Designing a nanobody against a DUF488 domain-containing protein

The target, a DUF488 domain-containing protein from Bacillota: MLQIKRIYEQAEPADGRRILVDRLWPRGVRKEEAQVSEWMKEVAPGADLRKWFGHRPERFAEFAGRYEEELKVGQAKVQLERLKAYLESGPLTLVYAARDEEHNHAWVLMRVLERSLSR

The starting nanobody, numbered sequentially along its chain: QVQLQESGGGLVQAGGSLRLSCAASGNLYRIFNTGWYRQAPGKERELVAGIFSSGYTQYADSVKGRFTISRDNAKNTVYLQMNSLKPEDTAVYYCAVNAYPRPGSNKVKDYWGQGTQVTVSS

Folding the sequences together gives this model.
Amino acid sequence: MLQIKRIYEQAEPADGRRILVDRLWPRGVRKEEAQVSEWMKEVAPGADLRKWFGHRPERFAEFAGRYEEELKVGQAKVQLERLKAYLESGPLTLVYAARDEEHNHAWVLMRVLERSLSR
Amino acid sequence: QVQLQESGGGLVQAGGSLRLSCAASGNLYRIFNTGWYRQAPGKERELVAGIFSSGYTQYADSVKGRFTISRDNAKNTVYLQMNSLKPEDTAVYYCAVNAYPRPGSNKVKDYWGQGTQVTVSS
């Protein structure tokens, strides 16, 4: 099973591995209380792309395409392959802080990860 | 309102077979993935098998080669064929669905059935 969840939502045992996929640690969350299995900041969008996007919904389609390209190379790709291995071993929850649950990088990452499983 | 209805549980002797069904009904736009979890007394709920909309399947190591998950999209129903059952397979089996509840929304929600008891006697 694969899902995305805001870090501010209640963690559940069925979440499985809870991987934080933000570049920056979420505001107002203590590390000892986060119930995060791993902070995988290298899979997050690059700083320039994140700043350009600025949580602007009208930019989301282009943001998604550019983030998908980042996931094809470098450290982002290495971490994506690690996420795939985690998913193959059990439930995986991608955790994020963004308020916009409709237009965020965790959703893009989930879609990319899902597509990679159909090889 | 989304409802998941499990069926097919029961009592069976070791080495026997059962087929569980999970039928989804209600206001679902698109199912992302479906899974079977189980919970034995005193244990945490664990994933047994899952199936994605792409057709990709996953299995717990303890059931590989014995259990098969399959999907009938026309009926919005997912099956778990359980062969070569062992006493350690005894548990309540739960269906879980991650789905998009509305068109035009990227928000995915999880839904759970009420569970069906499987008991494997030696």

Every structure and binding outcome here comes from computation, and nothing has been measured.

What happens when the binder's Tyr56, in CDR2, is changed to Lys?

Result: The edit is expected to reduce affinity, so the starting design remains the running best. Both side chains rest against the target's Leu117, on a helix. A flexible, charged lysine probably covers that hydrophobic residue less well than a broad aromatic ring does.

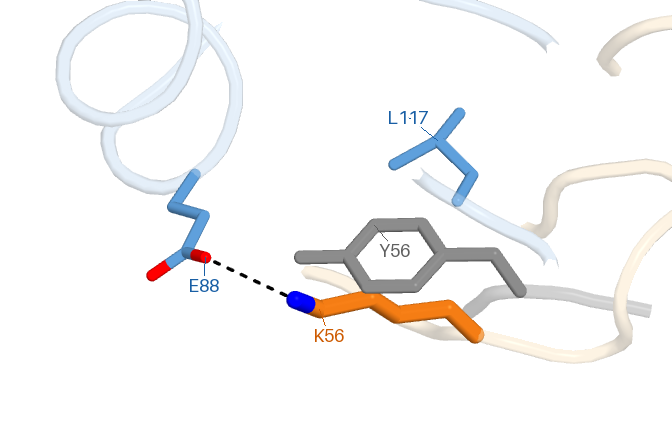
Tyr56 to Lys near the target's Glu88 and Leu117, with the old side chain gray, the new one orange and target residues blue. These views use one predicted model apiece and draw its polar contacts as dashes; only those that persist from model to model count as bonds in the text.

How does the binder respond to Asn33 to Met in CDR1?

Result: The predicted effect is strongly negative, and the edit is dropped. Asn33 lies against the target's Met1 and hydrogen-bonds to the backbone of Leu2. The variant has no reliable modelled pose, but a likely problem is that methionine is longer and lacks the amide that makes this bond.

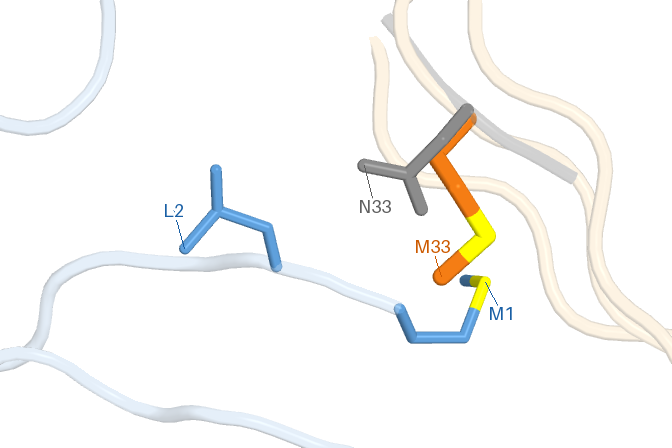
Asn33 to Met, overlaid on the earlier pose, with the target's Met1 and Leu2.

What about Asn106 to Lys in the binder's CDR3?

Result: Affinity is expected to fall sharply, and Asn106 stays. Its backbone hydrogen-bonds to the target's Glu102 and Trp107, while its side chain nestles against both and bonds to the Glu102 backbone. With lysine, the complex cannot be modelled with confidence. A positive charge might seem suited to a nearby glutamate, but the short amide's fit appears to matter more.

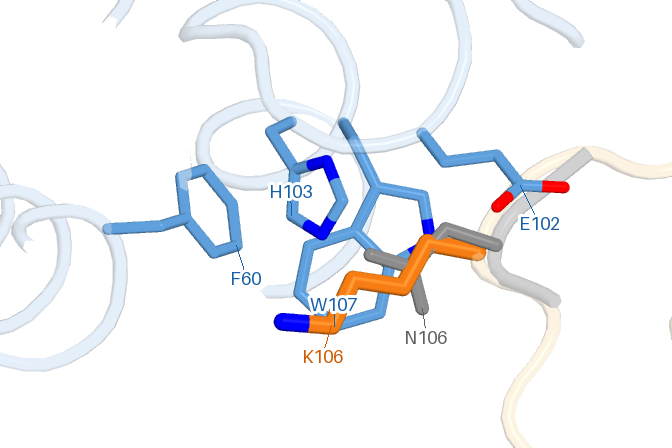
Asn106 to Lys with the target's Phe60, Glu102, His103 and Trp107.

What does Phe32 to Leu do in the binder's CDR1?

Result: This edit is expected to enhance affinity, and the variant becomes the running best. Phe32 presses against the target's Leu2, Met110 and Glu114, whereas leucine only grazes the last two. Elsewhere, the binder's framework residue Tyr37 gains a hydrogen bond to the backbone of the target's Ala14. The smaller side chain may let the nanobody settle into a better position.

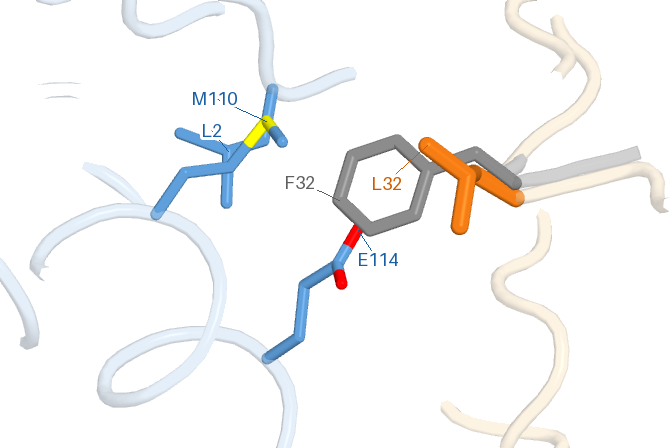
Phe32 to Leu with the target's Leu2, Met110 and Glu114.

How do Lys107 to Val and Lys109 to Arg fare together in the binder's CDR3?

Result: The predicted effect is positive, and both edits join Leu32 in the running best. Lys107 has a salt bridge with the target's Glu101 and a backbone hydrogen bond to Glu102; valine instead lies against both of these loop residues. Arg109 takes over the bridge to Glu101, from a position where lysine has no lasting contact. The pair thus keeps the charge pairing and adds packing, though neither edit can be credited alone.

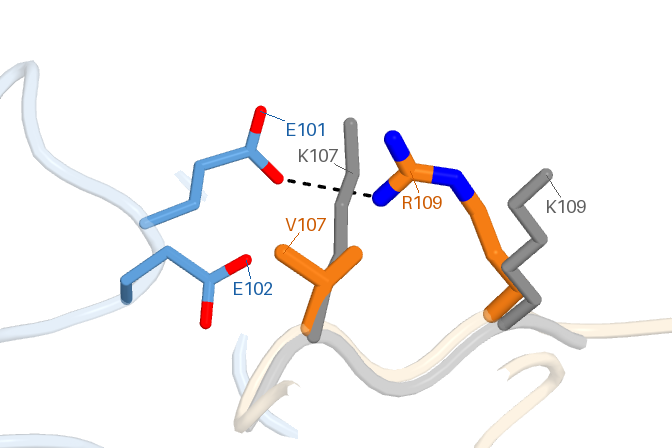
Lys107 to Val and Lys109 to Arg with the target's Glu101 and Glu102.

What follows from Asp110 to Arg, also in the binder's CDR3?

Result: Reversing this charge is expected to enhance affinity, and Arg110 is carried forward. Aspartate merely brushes the target's Gln3. Arginine forms salt bridges with the target's Glu12 and Asp15, leans on Ala14 and hydrogen-bonds to its backbone, although it also comes near the positive Lys5. The binder's Asn98 gains a hydrogen bond to the backbone of the target's Leu2 as well. Both the new contacts and the removal of a negative charge near an acidic patch could contribute.

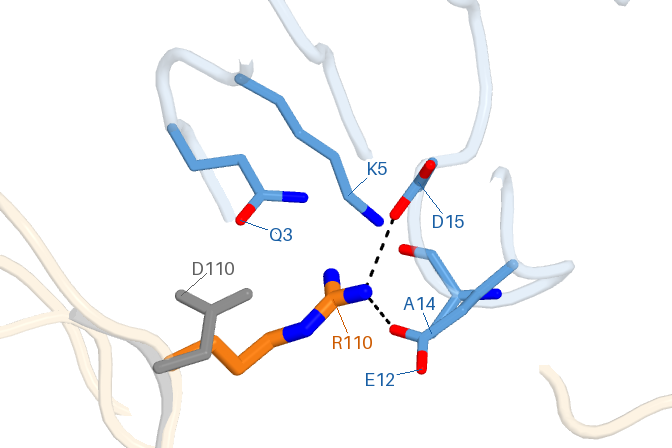
Asp110 to Arg with the target's Gln3, Lys5, Glu12, Ala14 and Asp15.

What is the effect of Gly35 to Leu in the binder's CDR1?

Result: A large reduction in affinity is predicted, and the running best keeps its glycine. Gly35 makes only faint contact with the target's Met1, and the variant yields no dependable pose. Having no side chain, glycine may leave room that Met1 or neighbouring binder residues need.

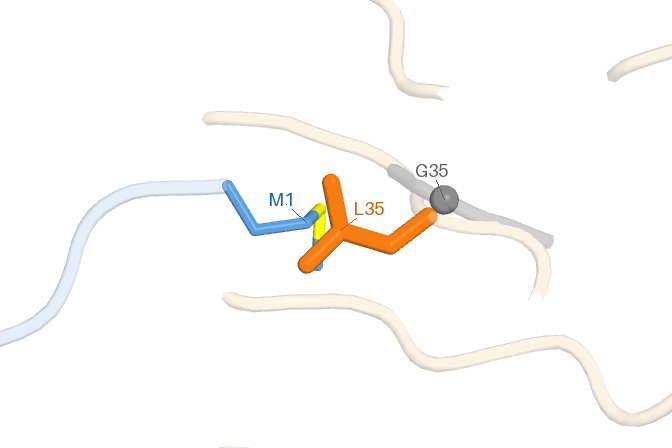
Gly35 to Leu, overlaid on the earlier pose, with the target's Met1.

How does the binder do with Asn106 to Tyr?

Result: Tyrosine is expected to reduce affinity and is not kept. It still contacts the target's Glu102 and Trp107 and also reaches Phe60, while the binder's Val108 comes to rest on the target's Ile4. However, the asparagine's hydrogen bonds with Glu102 disappear. Together with the lysine variant, this suggests that precise polar bonding is worth more here than a larger side chain.

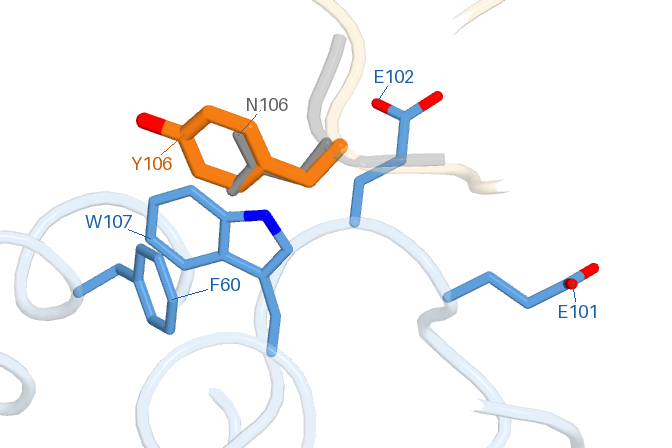
Asn106 to Tyr with the target's Phe60, Glu101, Glu102 and Trp107.

What if the binder's Gly35 to Leu is combined with Ala96 to Ile, at the base of CDR3?

Result: The pair has a strongly negative predicted effect and is discarded. Both original residues are small and lightly touch the target's Met1, and enlarging them leaves no trustworthy pose, perhaps through crowding. Leu35 alone already has a large predicted cost, so the part played by Ile96 is unknown.

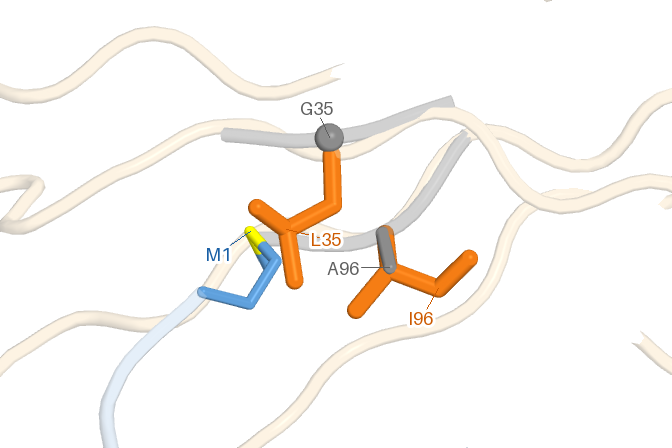
Gly35 to Leu and Ala96 to Ile, overlaid on the earlier pose, with the target's Met1.

What comes of Ser54 to Asn in the binder's CDR2?

Result: Predicted affinity is about the same, so Ser54 stays. Serine sits against the target's Ser118, near the end of the chain, while asparagine only skims Glu114 and Leu117. The contact with Ser118 seems to contribute little.

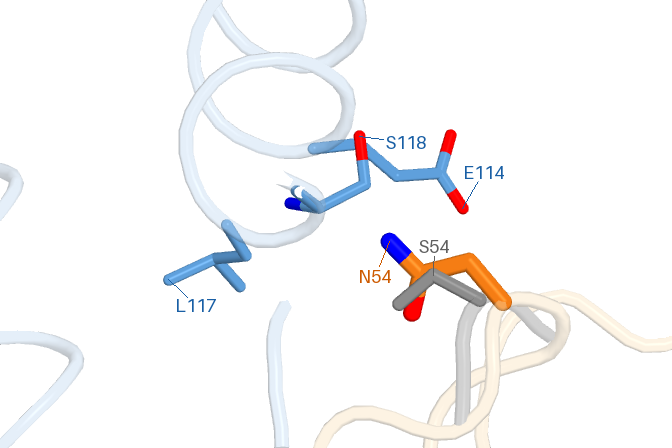
Ser54 to Asn with the target's Glu114, Leu117 and Ser118.

And Ser54 to Arg at the same position?

Result: The predicted effect is neutral, leaving the running best as it is. Arginine gives up the contact with the target's Ser118 and makes glancing contact with Arg115 and Arg119. Even like charges bring no evident penalty, which suggests an exposed position at the rim of the interface.

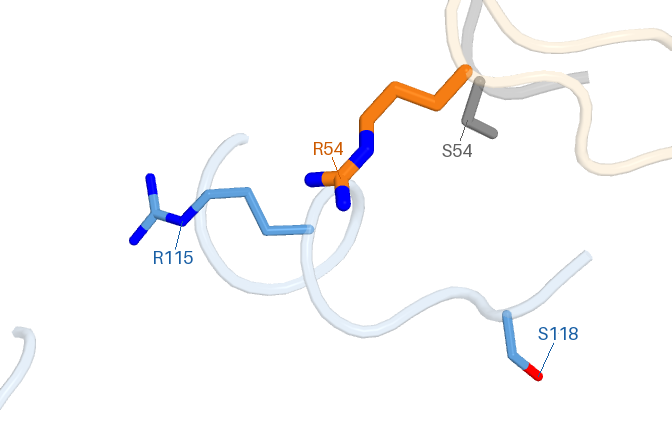
Ser54 to Arg with the target's Arg115 and Ser118.

What happens with Asn98 to Lys and Val107 to Met in the binder's CDR3?

Result: Together they are expected to reduce affinity greatly, and neither is retained. In the running best, Asn98 hydrogen-bonds to the backbone of the target's Leu2, and Val107 lies along Glu101 and Glu102. No convincing pose emerges for the variant. Replacing a backbone-bonding amide with a long, charged side chain is a plausible cause, but methionine could also be responsible.

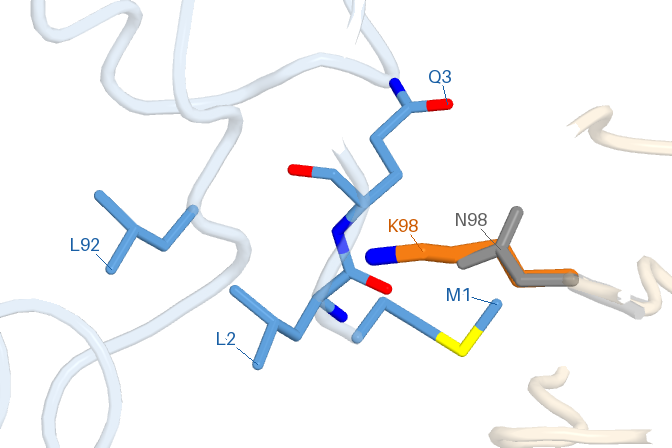
Asn98 to Lys, overlaid on the earlier pose, with the target's Met1, Leu2, Gln3 and Leu92.

How does Ser105 to Thr play out in the binder's CDR3?

Result: No appreciable change in affinity is expected, and serine remains. Either residue hydrogen-bonds to the target's Glu102. Threonine keeps the hydroxyl group, and its extra methyl apparently makes little difference.

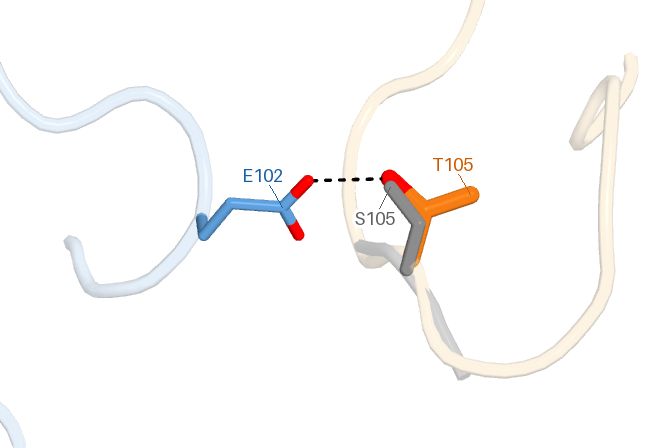
Ser105 to Thr with the target's Glu102.

What about pairing Thr34 to Gly in the binder's CDR1 with Phe52 to Leu in CDR2?

Result: Predicted affinity holds roughly level, and the pair is not adopted. Position 34 stays in marginal contact with the target's Met1. Phe52 spans the target's Met1, Leu2, Leu87 and Leu117, but leucine reaches only Leu117.

Other contacts shift too. The binder's Leu32 settles against the target's Glu114, which also gains hydrogen bonds from the binder's Asn33 and Ser53 backbone. Meanwhile, the binder's Asn33, Glu44 and Arg110 lose their contacts with the target's Met1, Pro13 and Glu12, respectively. These gains and losses may cancel out.

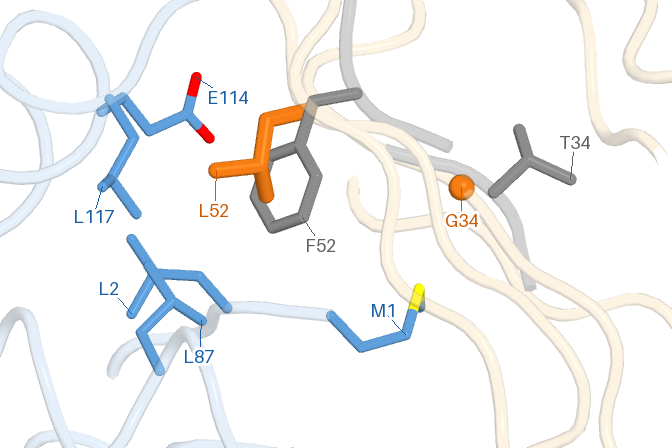
Phe52 to Leu and Thr34 to Gly with the target's Met1, Leu2, Leu87, Glu114 and Leu117.

How does the binder fare with Thr34 to Ser and Arg110 to Phe?

Result: The combination has a neutral predicted effect, so the running best stands. Serine, like threonine, scarcely meets the target's Met1. Phe110 gives up arginine's contacts with the target's Glu12, Ala14 and Asp15, avoids the like charge of Lys5, and lies against Met1 and Gln3.

The binder's Asn98 and Val108 gain packing with the target's Gln3 and Ile4, respectively, while its Leu47 loses the target's Met1 and its Arg102 loses a salt bridge to Glu102. In this pairing, at least, hydrophobic packing seems able to replace the salt bridges at position 110.

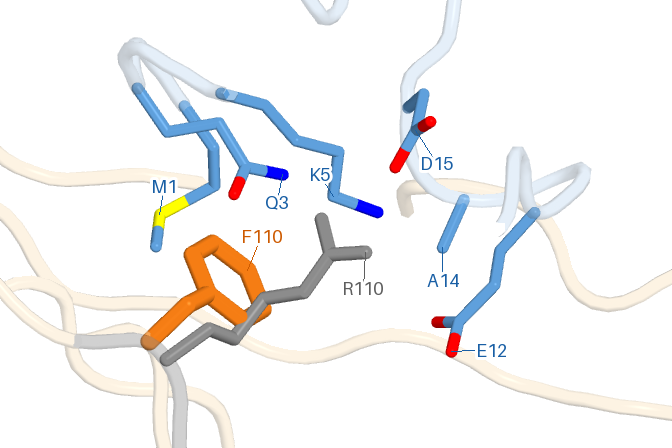
Arg110 to Phe with the target's Met1, Gln3, Lys5, Glu12, Ala14 and Asp15.

The best design overall carries Phe32 to Leu, Lys107 to Val, Lys109 to Arg and Asp110 to Arg. Its interface is modelled with confidence, and it is expected to have much higher affinity than the starting nanobody.

Its sequence: QVQLQESGGGLVQAGGSLRLSCAASGNLYRILNTGWYRQAPGKERELVAGIFSSGYTQYADSVKGRFTISRDNAKNTVYLQMNSLKPEDTAVYYCAVNAYPRPGSNVVRRYWGQGTQVTVSS

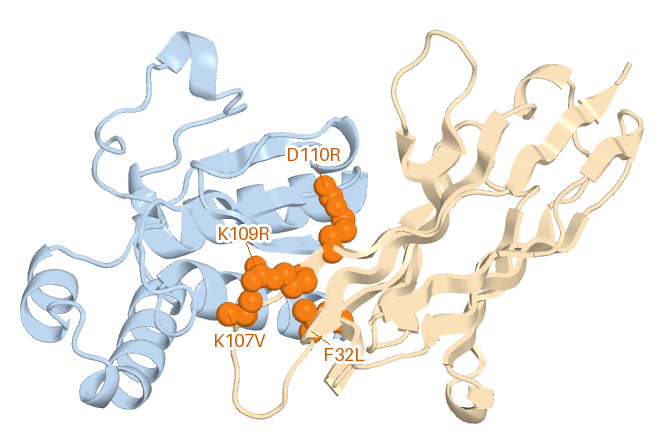
The final complex, with the target pale blue, the binder pale orange and side chains that differ from the start as orange spheres.

What does this target want from a binder?

Around the target's Met1 and Leu2, the predictions favor short polar side chains that bond to the backbone, such as the binder's Asn33 and probably Asn98, with glycine at position 35. The binder's Tyr37, Leu47 and Gln58 also contact Met1, though they are never varied. Along the target's helix from Met110 to Leu117, the predictions prefer leucine to phenylalanine at binder position 32 and tyrosine to lysine at 56. Phe52 makes broad hydrophobic contact, but leucine does about as well when paired with Gly34.

At the target's Glu101 and Glu102 loop, the favored binder residues are Asn106, a small hydroxyl side chain at 105, and Val107 together with Arg109. Near the target's Glu12 and Asp15, arginine is preferred to aspartate at binder position 110, and phenylalanine is comparable alongside Ser34. Binder position 54 accepts varied polar side chains.

The predictions argue against adding bulk beside the target's Met1, placing a negative charge at binder position 110, and trading well-placed asparagine hydrogen bonds for larger side chains.